# Reading an antibody interface, mutation by mutation

The starting design is an antibody Fv set against a mostly helical surface of a DUF6879 domain-containing protein from Actinomycetes. All structures and binding effects here are computed predictions, not measurements.

Target: MEPISEEQRDSYFTAYRREALHLETRDIYSTDIERSRFQTWLRGEALDPTAEAEWWRPWFEMMAVNRAAGKTLRRLRVVSEPVTKYIYFEWLDAFNLVQSGEDVRWLPRRRASRLLLPGNDFWMFDSEILTFTHFDGDGHVLDHELTTDPAIVRQCEAAFEAAWDVATPHHEYEPPQA

Starting design: VH: EVQLVESGGGLIQPGGSLRLSCVVSGFTFSSPPLSWIRQAPGKGLEWVSVIVGDDGKYYADSVKGRFTISRDSSQNTLYLQMNSLRAEDTAVYYCARFYYIKAAWGQGTLVTVSS VL: DIQMTQSPSPLSASVGDRVTITCQASQDVFSKLNWYQQKPGKAPKLLIHDASSLQAGVPSRFSGSGSGTDFTFTISSLQPEDIATYYCQQDLFNFATFGGGTKVEIK

A model of the two together, with the target as the first chain:
Amino acid sequence: MEPISEEQRDSYFTAYRREALHLETRDIYSTDIERSRFQTWLRGEALDPTAEAEWWRPWFEMMAVNRAAGKTLRRLRVVSEPVTKYIYFEWLDAFNLVQSGEDVRWLPRRRASRLLLPGNDFWMFDSEILTFTHFDGDGHVLDHELTTDPAIVRQCEAAFEAAWDVATPHHEYEPPQA
Amino acid sequence: EVQLVESGGGLIQPGGSLRLSCVVSGFTFSSPPLSWIRQAPGKGLEWVSVIVGDDGKYYADSVKGRFTISRDSSQNTLYLQMNSLRAEDTAVYYCARFYYIKAAWGQGTLVTVSS
Amino acid sequence: DIQMTQSPSPLSASVGDRVTITCQASQDVFSKLNWYQQKPGKAPKLLIHDASSLQAGVPSRFSGSGSGTDFTFTISSLQPEDIATYYCQQDLFNFATFGGGTKVEIK
Repeated sequence: MEPISEEQRDSYFTAYRREALHLETRDIYSTDIERSRFQTWLRGEALDPTAEAEWWRPWFEMMAVNRAAGKTLRRLRVVSEPVTKYIYFEWLDAFNLVQSGEDVRWLPRRRASRLLLPGNDFWMFDSEILTFTHFDGDGHVLDHELTTDPAIVRQCEAAFEAAWDVATPHHEYEPPQA
Repeated sequence: EVQLVESGGGLIQPGGSLRLSCVVSGFTFSSPPLSWIRQAPGKGLEWVSVIVGDDGKYYADSVKGRFTISRDSSQNTLYLQMNSLRAEDTAVYYCARFYYIKAAWGQGTLVTVSS
Repeated sequence: DIQMTQSPSPLSASVGDRVTITCQASQDVFSKLNWYQQKPGKAPKLLIHDASSLQAGVPSRFSGSGSGTDFTFTISSLQPEDIATYYCQQDLFNFATFGGGTKVEIK
């Protein structure tokens, strides 16, 4: 496996030709305590539509280009239920991911016992390029690695597809809160 | 088939309060984005507010601080609490769903703010 | 907020005429632009979503085109039942903004 920078990993979000797959398996990712969007929501305050548009526009611009080129993106979220406040906020955000053109599905971890999933979150591009993200225990990103080894790529793709087939589409999923 | 039914409209004096309700039925998804849209007599459509899930709330500047959107997912009911009402809030209020399964609109409920 | 500017308003045309309505967004809305028909006393009805996609059951004389900031709605041959007000609406980022409307009348 080869170490790669976050910038190098992110370059694949526009460079892939056919399909991107994203597996997310954590209940915790790093949260900027001063990040106004999550903190505003956490305090029960209304979010500002103008600020939300500025937050989302870069992702929508990229996805518009990808969709025009016929490219697809599937995102699978494996979560523990009842969900944390952070995962619930991510579920609210995923309505915009779907609007941008992603296909988003949710898999409760209790339904994953018979699946063989990779230990780390990944992006896969064109069934060829596989990048893993490593996190510390608090959900901070540590680093990324890349492989094109066909055996590892095939194993991770098969795992993704098996989980995908039993996961719930975003519009049908209602995350239970504690 | 999705149906949306608004209620709670009526005549109110300036400075008063009203709560609108919208009962949603016939959809297979929980907690979809739901919106309030209003139309003053003889005027165009104006977006008022949206709720995403139970807690993702957005408001137009013209109503921010005076109106509160909420939802009871167990009863599939959307609410709009309207406080400090003004004459310019006079309108037919629609609940609507734009997201995902194509638009569905209620028939509207009339709010008249007049002395 | 994203502002939507719609023209003309109002519009008078004869049965059989080609009617064109334009809508301009103050910011790029990609293809997230919808067209509604509203008849007097009725709730709005969605005709076209995502700029050019015709809703099921909507007659093929209705069409839409455009992306980014400039959008066009066309009725290829105006019929008497098409008397209505037409609105463009963007729905980017889970909130909506409407154009001012175009009232179409038959002379």

Numbering runs sequentially along each chain, rather than by an antibody scheme. The heavy-chain CDR loops reach target Trp41, Tyr88, Leu92, Phe95 and the stretch around His171. The light-chain loops lie along the target helix bearing Ala53, Trp56, Arg57 and Phe60, and also meet target Gln99. Each mutant is built from, and compared with, the current lead, initially this design.

## Heavy-chain Tyr99Met

Is this mutant at least as good as the current lead?

Prediction: No, it falls far short.

In CDR-H3, Tyr99 rests against target Phe95 and Gln99 and hydrogen-bonds to the Phe95 backbone. Flexible methionine cannot reproduce that hydroxyl bond, but the mutant has no reliable modeled pose, so the cause stays uncertain.

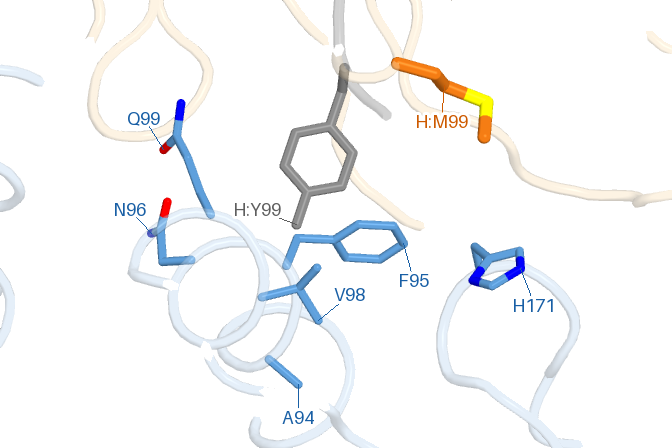
Heavy-chain Tyr99Met overlaid on the earlier pose near target Phe95 and Gln99, with the old side chain gray, the new one orange and target residues blue. In every panel, a dashed line is a polar contact in that particular model; the text goes by what most predictions agree on, which may be fewer bonds.

## Light-chain Ser31Asp

Should this mutant bind worse than the current lead?

Prediction: No, it should bind far better.

Neither residue makes a stable target contact from this CDR-L1 position. Charge is a plausible explanation: target Arg67 lies close to light-chain Lys32, and a neighboring carboxylate could ease their repulsion. The mutant becomes the current lead.

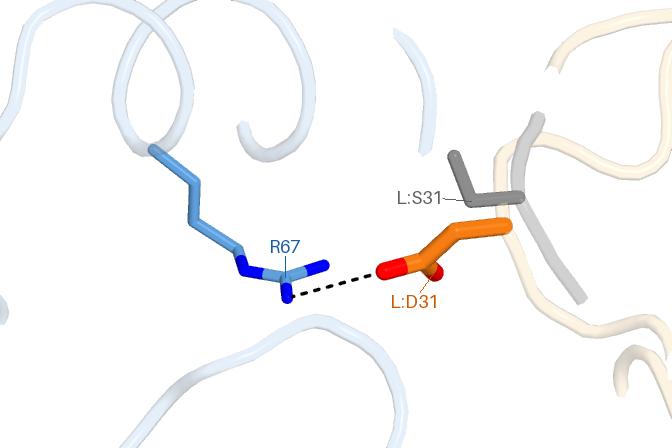
Light-chain Ser31Asp with target Arg67.

## Heavy-chain Phe29Ile + Gly53Thr + Asp54Arg + light-chain Asp31Glu

Keep or toss?

Prediction: Toss; binding worsens sharply.

Heavy-chain Thr53 settles against target Tyr88 and Leu92, and light-chain Glu31 forms a salt bridge with target Arg67. However, heavy-chain Ile29 loses a faint touch on target His171 and Glu172, Arg54 drops a backbone hydrogen bond to target Tyr88, and heavy-chain Val52 leaves target Leu92. No single mutation can be blamed.

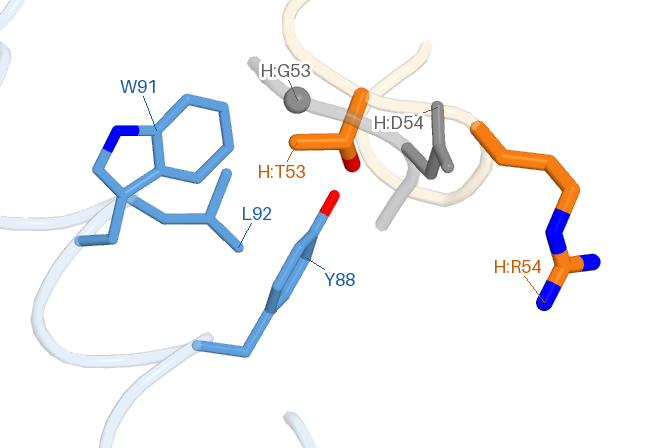
Heavy-chain Gly53Thr + Asp54Arg with target Tyr88, Trp91 and Leu92.

## Heavy-chain Ser30Ala

Does this strengthen, weaken or preserve binding?

Prediction: It roughly preserves it.

Ser30 in CDR-H1 hydrogen-bonds to the backbone of target His171. Alanine bonds there through its own backbone and nestles against target Glu172, Tyr173 and Glu174, so the hydroxyl looks dispensable. The lead keeps serine.

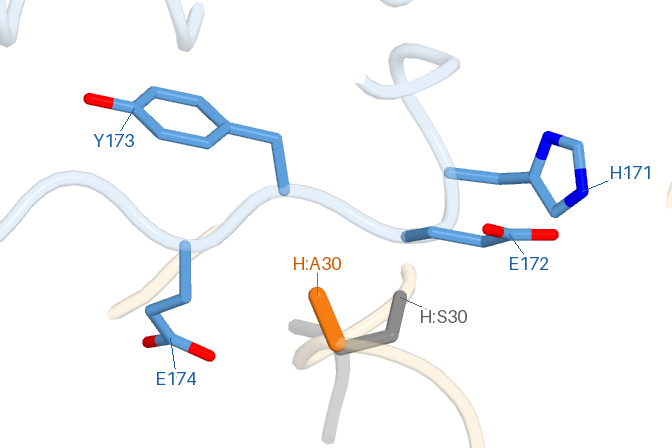
Heavy-chain Ser30Ala with target His171 through Glu174.

## Heavy-chain Tyr59Arg

Does this mutant measure up to the current lead?

Prediction: Yes, it about matches it.

Tyr59 in CDR-H2 only grazes target Ala46 and Pro49, and arginine grazes Ala46. Light-chain Asp91 gains a hydrogen bond to target Gln99 while light-chain Asn94 loses one to target Asn96. The position seems peripheral, and tyrosine stays.

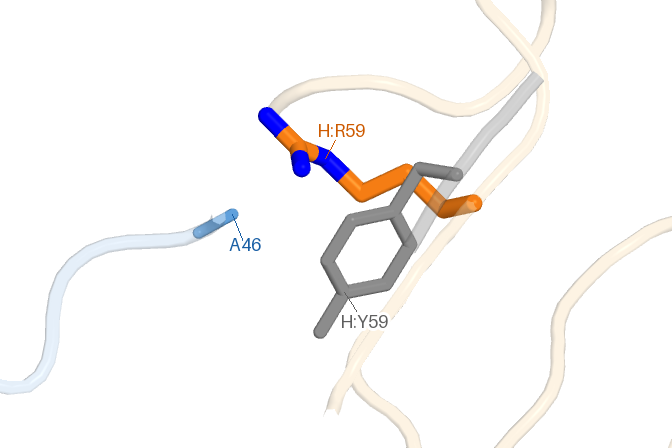
Heavy-chain Tyr59Arg with target Ala46.

## Light-chain Phe30Leu

Should we expect weaker binding here?

Prediction: Yes, weaker than the current lead.

Phe30 in CDR-L1 covers target Phe60, Glu61 and Ala64. Leucine no longer reaches Ala64, and light-chain Phe93 loses its backbone hydrogen bond to target Gln99. The broad ring probably covers this helix face better, and it is retained.

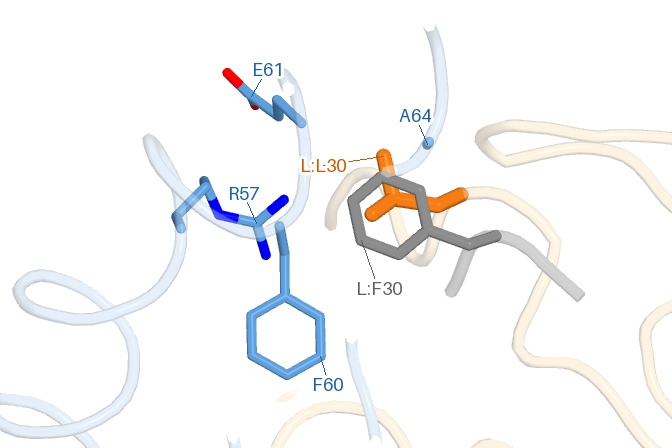
Light-chain Phe30Leu with target Phe60, Glu61 and Ala64.

## Light-chain Leu92Tyr

Is this one to keep or toss?

Prediction: Toss; binding gets much worse.

Leu92 in CDR-L3 leans on target Phe60. Tyrosine keeps that contact and hydrogen-bonds to the backbone of target Ala53. Neighboring light-chain Phe93, though, trades target Arg57, Phe60 and its Gln99 bond for Glu52 and Asn96. The larger ring appears to displace a well-seated neighbor.

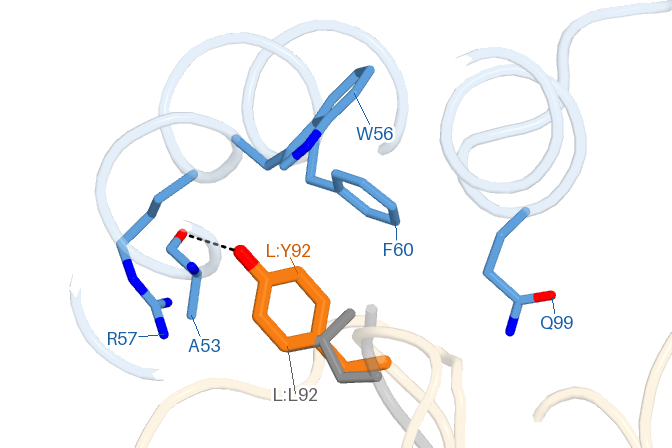
Light-chain Leu92Tyr with target Ala53, Arg57 and Phe60.

## Light-chain Phe95Tyr

What is the best estimate of this mutation's effect?

Prediction: It weakens binding.

Both rings sit against target Pro49 from CDR-L3, and the added hydroxyl finds no target partner in this design. The contacts do not explain the drop, and the lead is unchanged.

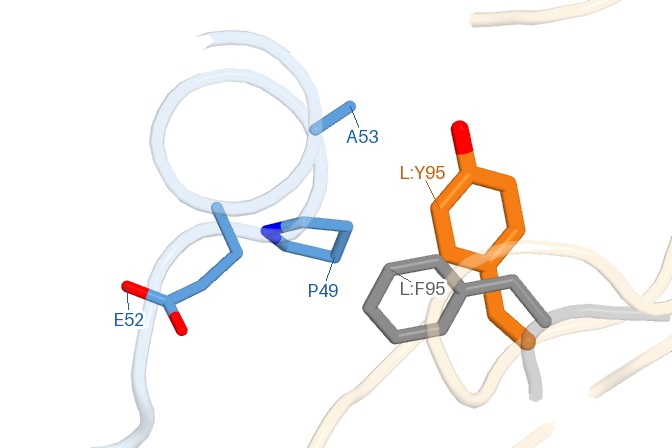
Light-chain Phe95Tyr with target Pro49, Glu52 and Ala53.

## Light-chain Phe93Glu

Can this mutant hold its own against the current lead?

Prediction: No, it falls well short.

Phe93 in CDR-L3 fits against target Ala53, Trp56, Arg57 and Phe60, and its backbone bonds to target Gln99. With glutamate, no dependable pose emerges. A carboxylate likely suits this largely nonpolar patch poorly, despite the arginine.

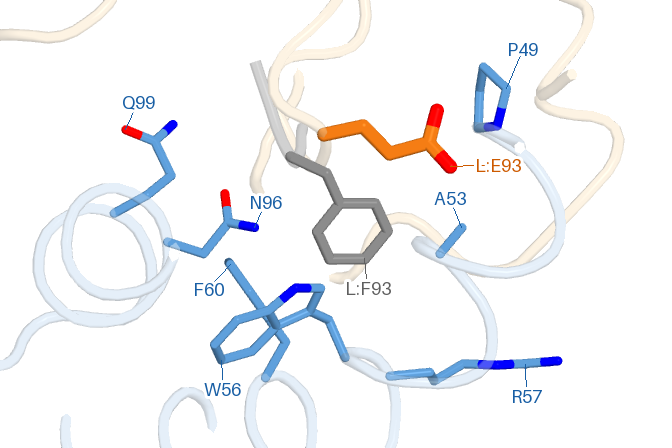
Light-chain Phe93Glu with target Ala53, Trp56, Arg57 and Phe60.

## Heavy-chain Gly56Leu

Is this mutant likely to bind worse?

Prediction: No, it should bind better.

Gly56 in CDR-H2 merely brushes target Trp41 and Leu92. Leucine packs against target Leu47 and Leu92, and heavy-chain Asp55 gains a hydrogen bond to target Trp41. The side chain appears to fill vacant hydrophobic space. This becomes the current lead.

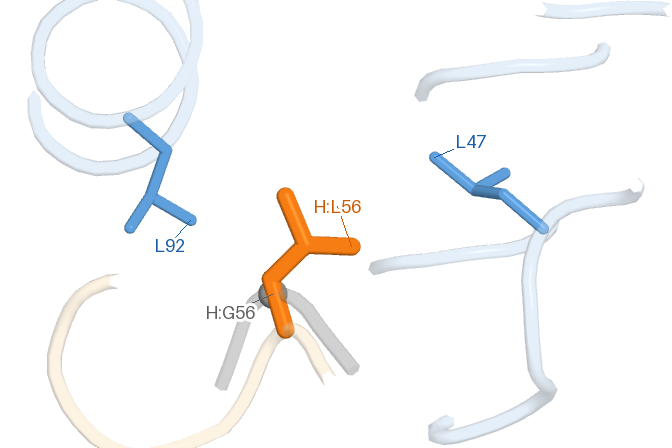
Heavy-chain Gly56Leu with target Leu47 and Leu92.

## Heavy-chain Asp54Ser

For binding, keep or toss?

Prediction: Either; binding hardly changes.

Asp54 in CDR-H2 hydrogen-bonds to target Tyr88 through its backbone. Serine retains that bond and adds a side-chain one, suggesting that the negative charge is optional. Aspartate stays in the lead.

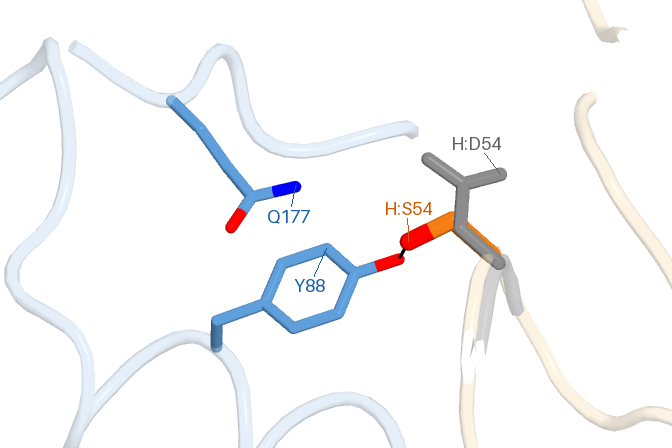
Heavy-chain Asp54Ser with target Tyr88 and Gln177.

## Heavy-chain Tyr100Met

Is binding strengthened, weakened or preserved?

Prediction: Preserved, by this estimate.

Tyr100 in CDR-H3 lies against target His171 and hydrogen-bonds to it. Methionine keeps only the packing, so the bond seems to contribute little. The lead is unchanged.

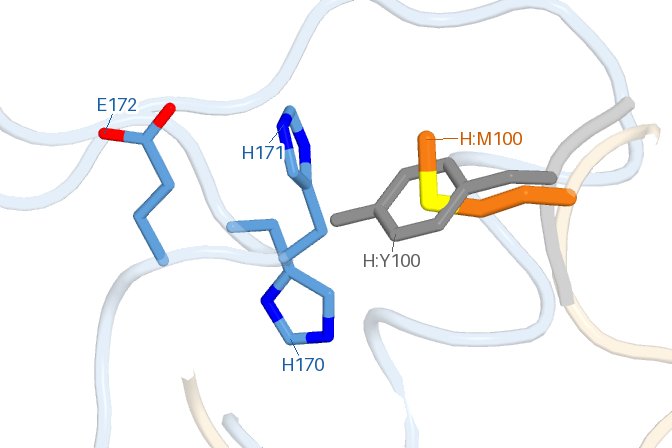
Heavy-chain Tyr100Met with target His170, His171 and Glu172.

## Heavy-chain Tyr100Asn

Does this mutant clear the bar set by the current lead?

Prediction: Yes, it roughly matches it.

Small, polar asparagine gives up the hydrogen bond and most of the packing with target His171. Together with methionine, it suggests a forgiving position. Tyrosine remains.

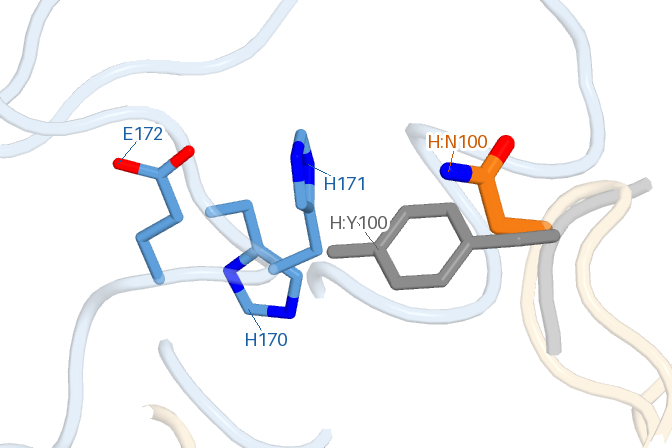
Heavy-chain Tyr100Asn with target His170, His171 and Glu172.

## Heavy-chain Pro33Asp

Should binding suffer with this mutation?

Prediction: No, it should be about the same.

Pro33 in CDR-H1 presses on target Phe95, which aspartate only skims. Heavy-chain Val52 also loses Phe95, while heavy-chain Lys57 picks up target Ala46 and a backbone hydrogen bond with target Leu47. These and other shifts may cancel out. The lead keeps proline.

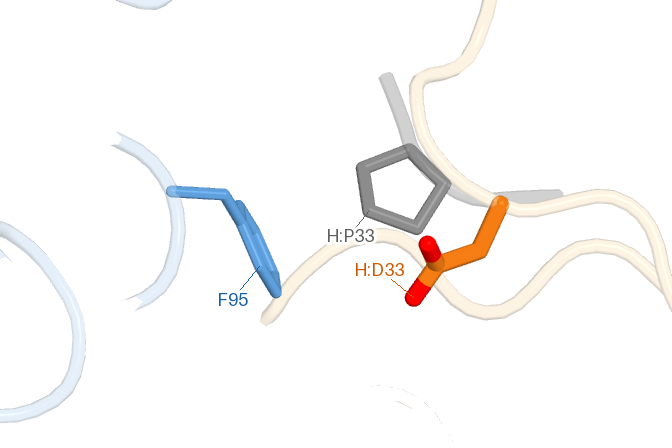
Heavy-chain Pro33Asp with target Phe95.

## Light-chain Leu92Tyr, with heavy-chain Leu56 present

Keep or toss in this background?

Prediction: Toss; binding worsens.

Where leucine touches target Phe60, tyrosine also packs against target Ala53 and Arg57 and hydrogen-bonds to their backbones. Yet light-chain Phe93 again loses target Arg57 and its bond to target Gln99. The new contacts apparently do not repay that disturbance.

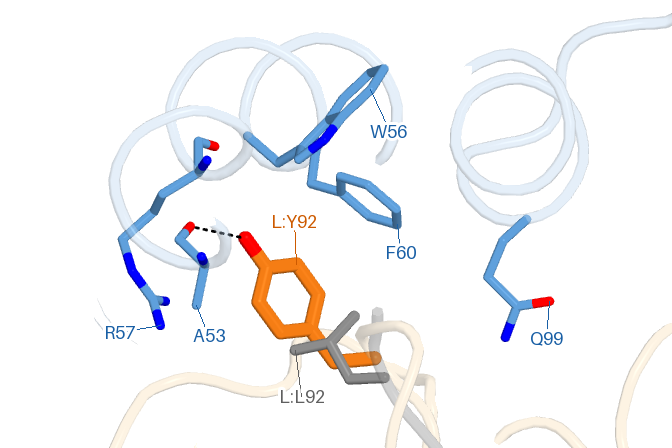
Light-chain Leu92Tyr with target Ala53, Arg57 and Phe60.

## Heavy-chain Asp55Ser + Ile101Gly + light-chain Asn94Phe + Phe95Tyr

Does this combination strengthen, weaken or preserve binding?

Prediction: It strengthens it.

Light-chain Phe94 replaces a hydrogen bond to target Asn96 with packing on target Phe95 and Asn96. Light-chain Phe95 has no stable contact in the current lead, whereas Tyr95 rests on target Pro49 and bonds to its backbone. Heavy-chain Ser55 preserves aspartate's contacts with target Trp41, and heavy-chain position 101 makes no steady contact either way. Light-chain Phe93 loses its backbone bond to target Gln99, so that bond looks expendable.

The credit belongs to the group, which becomes the current lead. Phe95Tyr alone was predicted to hurt an earlier design, so its effect may depend on its surroundings.

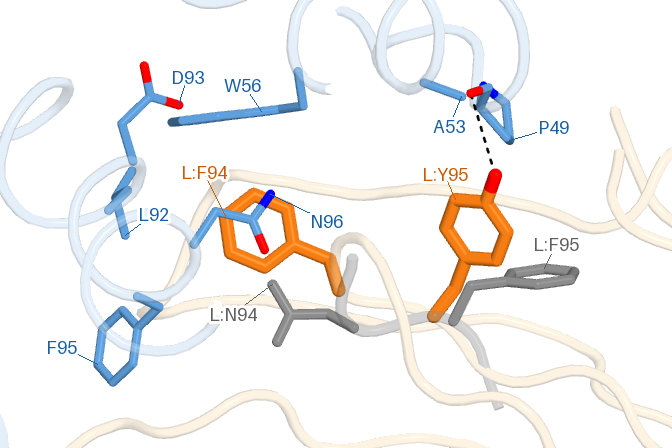
Light-chain Asn94Phe + Phe95Tyr with target Pro49, Phe95 and Asn96.

## Heavy-chain Tyr99Leu

Is this mutant a match for the current lead?

Prediction: Yes, the two are about level.

In this lead, Tyr99 packs against target Phe95 without its original hydrogen bond, and leucine makes only glancing contact. The ring is therefore not always required. The contrast with methionine could reflect the side chain or the changed background. Tyrosine stays.

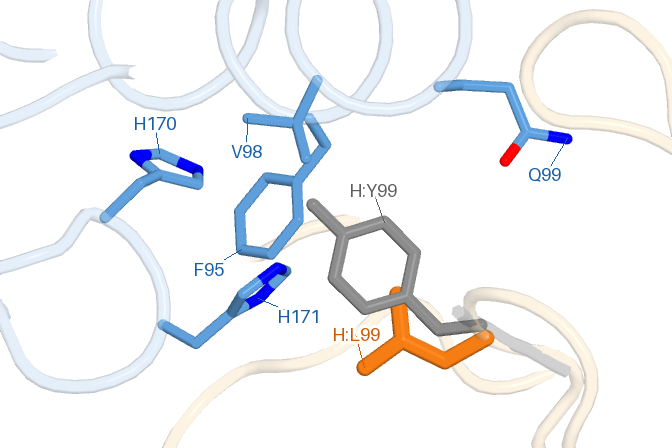
Heavy-chain Tyr99Leu with target Phe95, Val98 and Gln99.

## The resulting design

The best design overall carries heavy-chain Asp55Ser + Gly56Leu + Ile101Gly and light-chain Ser31Asp + Asn94Phe + Phe95Tyr. It is predicted to bind far better than the start, and its interface is modeled with confidence. In that model, light-chain Asp31 forms a salt bridge with target Arg67, supporting the charge explanation.

Final design: VH: EVQLVESGGGLIQPGGSLRLSCVVSGFTFSSPPLSWIRQAPGKGLEWVSVIVGDSLKYYADSVKGRFTISRDSSQNTLYLQMNSLRAEDTAVYYCARFYYGKAAWGQGTLVTVSS VL: DIQMTQSPSPLSASVGDRVTITCQASQDVFDKLNWYQQKPGKAPKLLIHDASSLQAGVPSRFSGSGSGTDFTFTISSLQPEDIATYYCQQDLFFYATFGGGTKVEIK

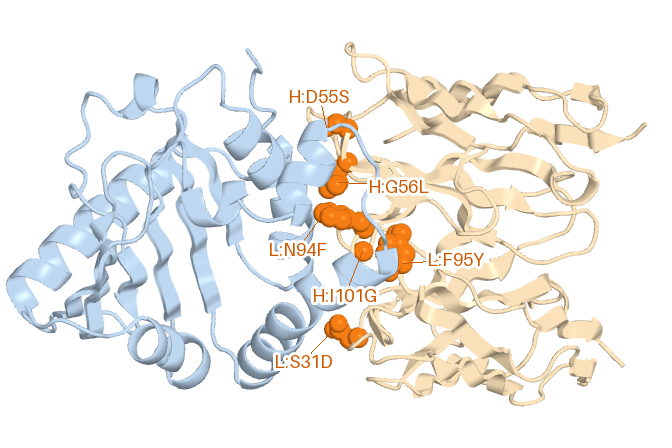
The whole final complex, with the target pale blue, the binder pale orange and side chains that differ from the start as orange spheres.

## What this target wants from a binder

The predictions favor aromatic rings at light-chain positions 30 and 93, covering the target helix from Ala53 to Ala64, with leucine at light-chain 92 beside them. They also favor aspartate at light-chain 31, near target Arg67, and a hydrophobic side chain at heavy-chain 56, against target Leu47 and Leu92. Light-chain Phe94 and Tyr95 are supported only together with heavy-chain Ser55 and Gly101.

Heavy-chain positions 30, 33, 54, 59 and 100 appear tolerant of the single substitutions tried. Heavy-chain 99 needs more care: leucine is accepted in the final background, while methionine fares very poorly in the starting one.

The models argue against shrinking light-chain Phe30 to leucine, putting a negative charge at light-chain 93, or crowding that position with tyrosine at 92. An extra hydrogen bond is a poor trade when it unsettles the packing next door.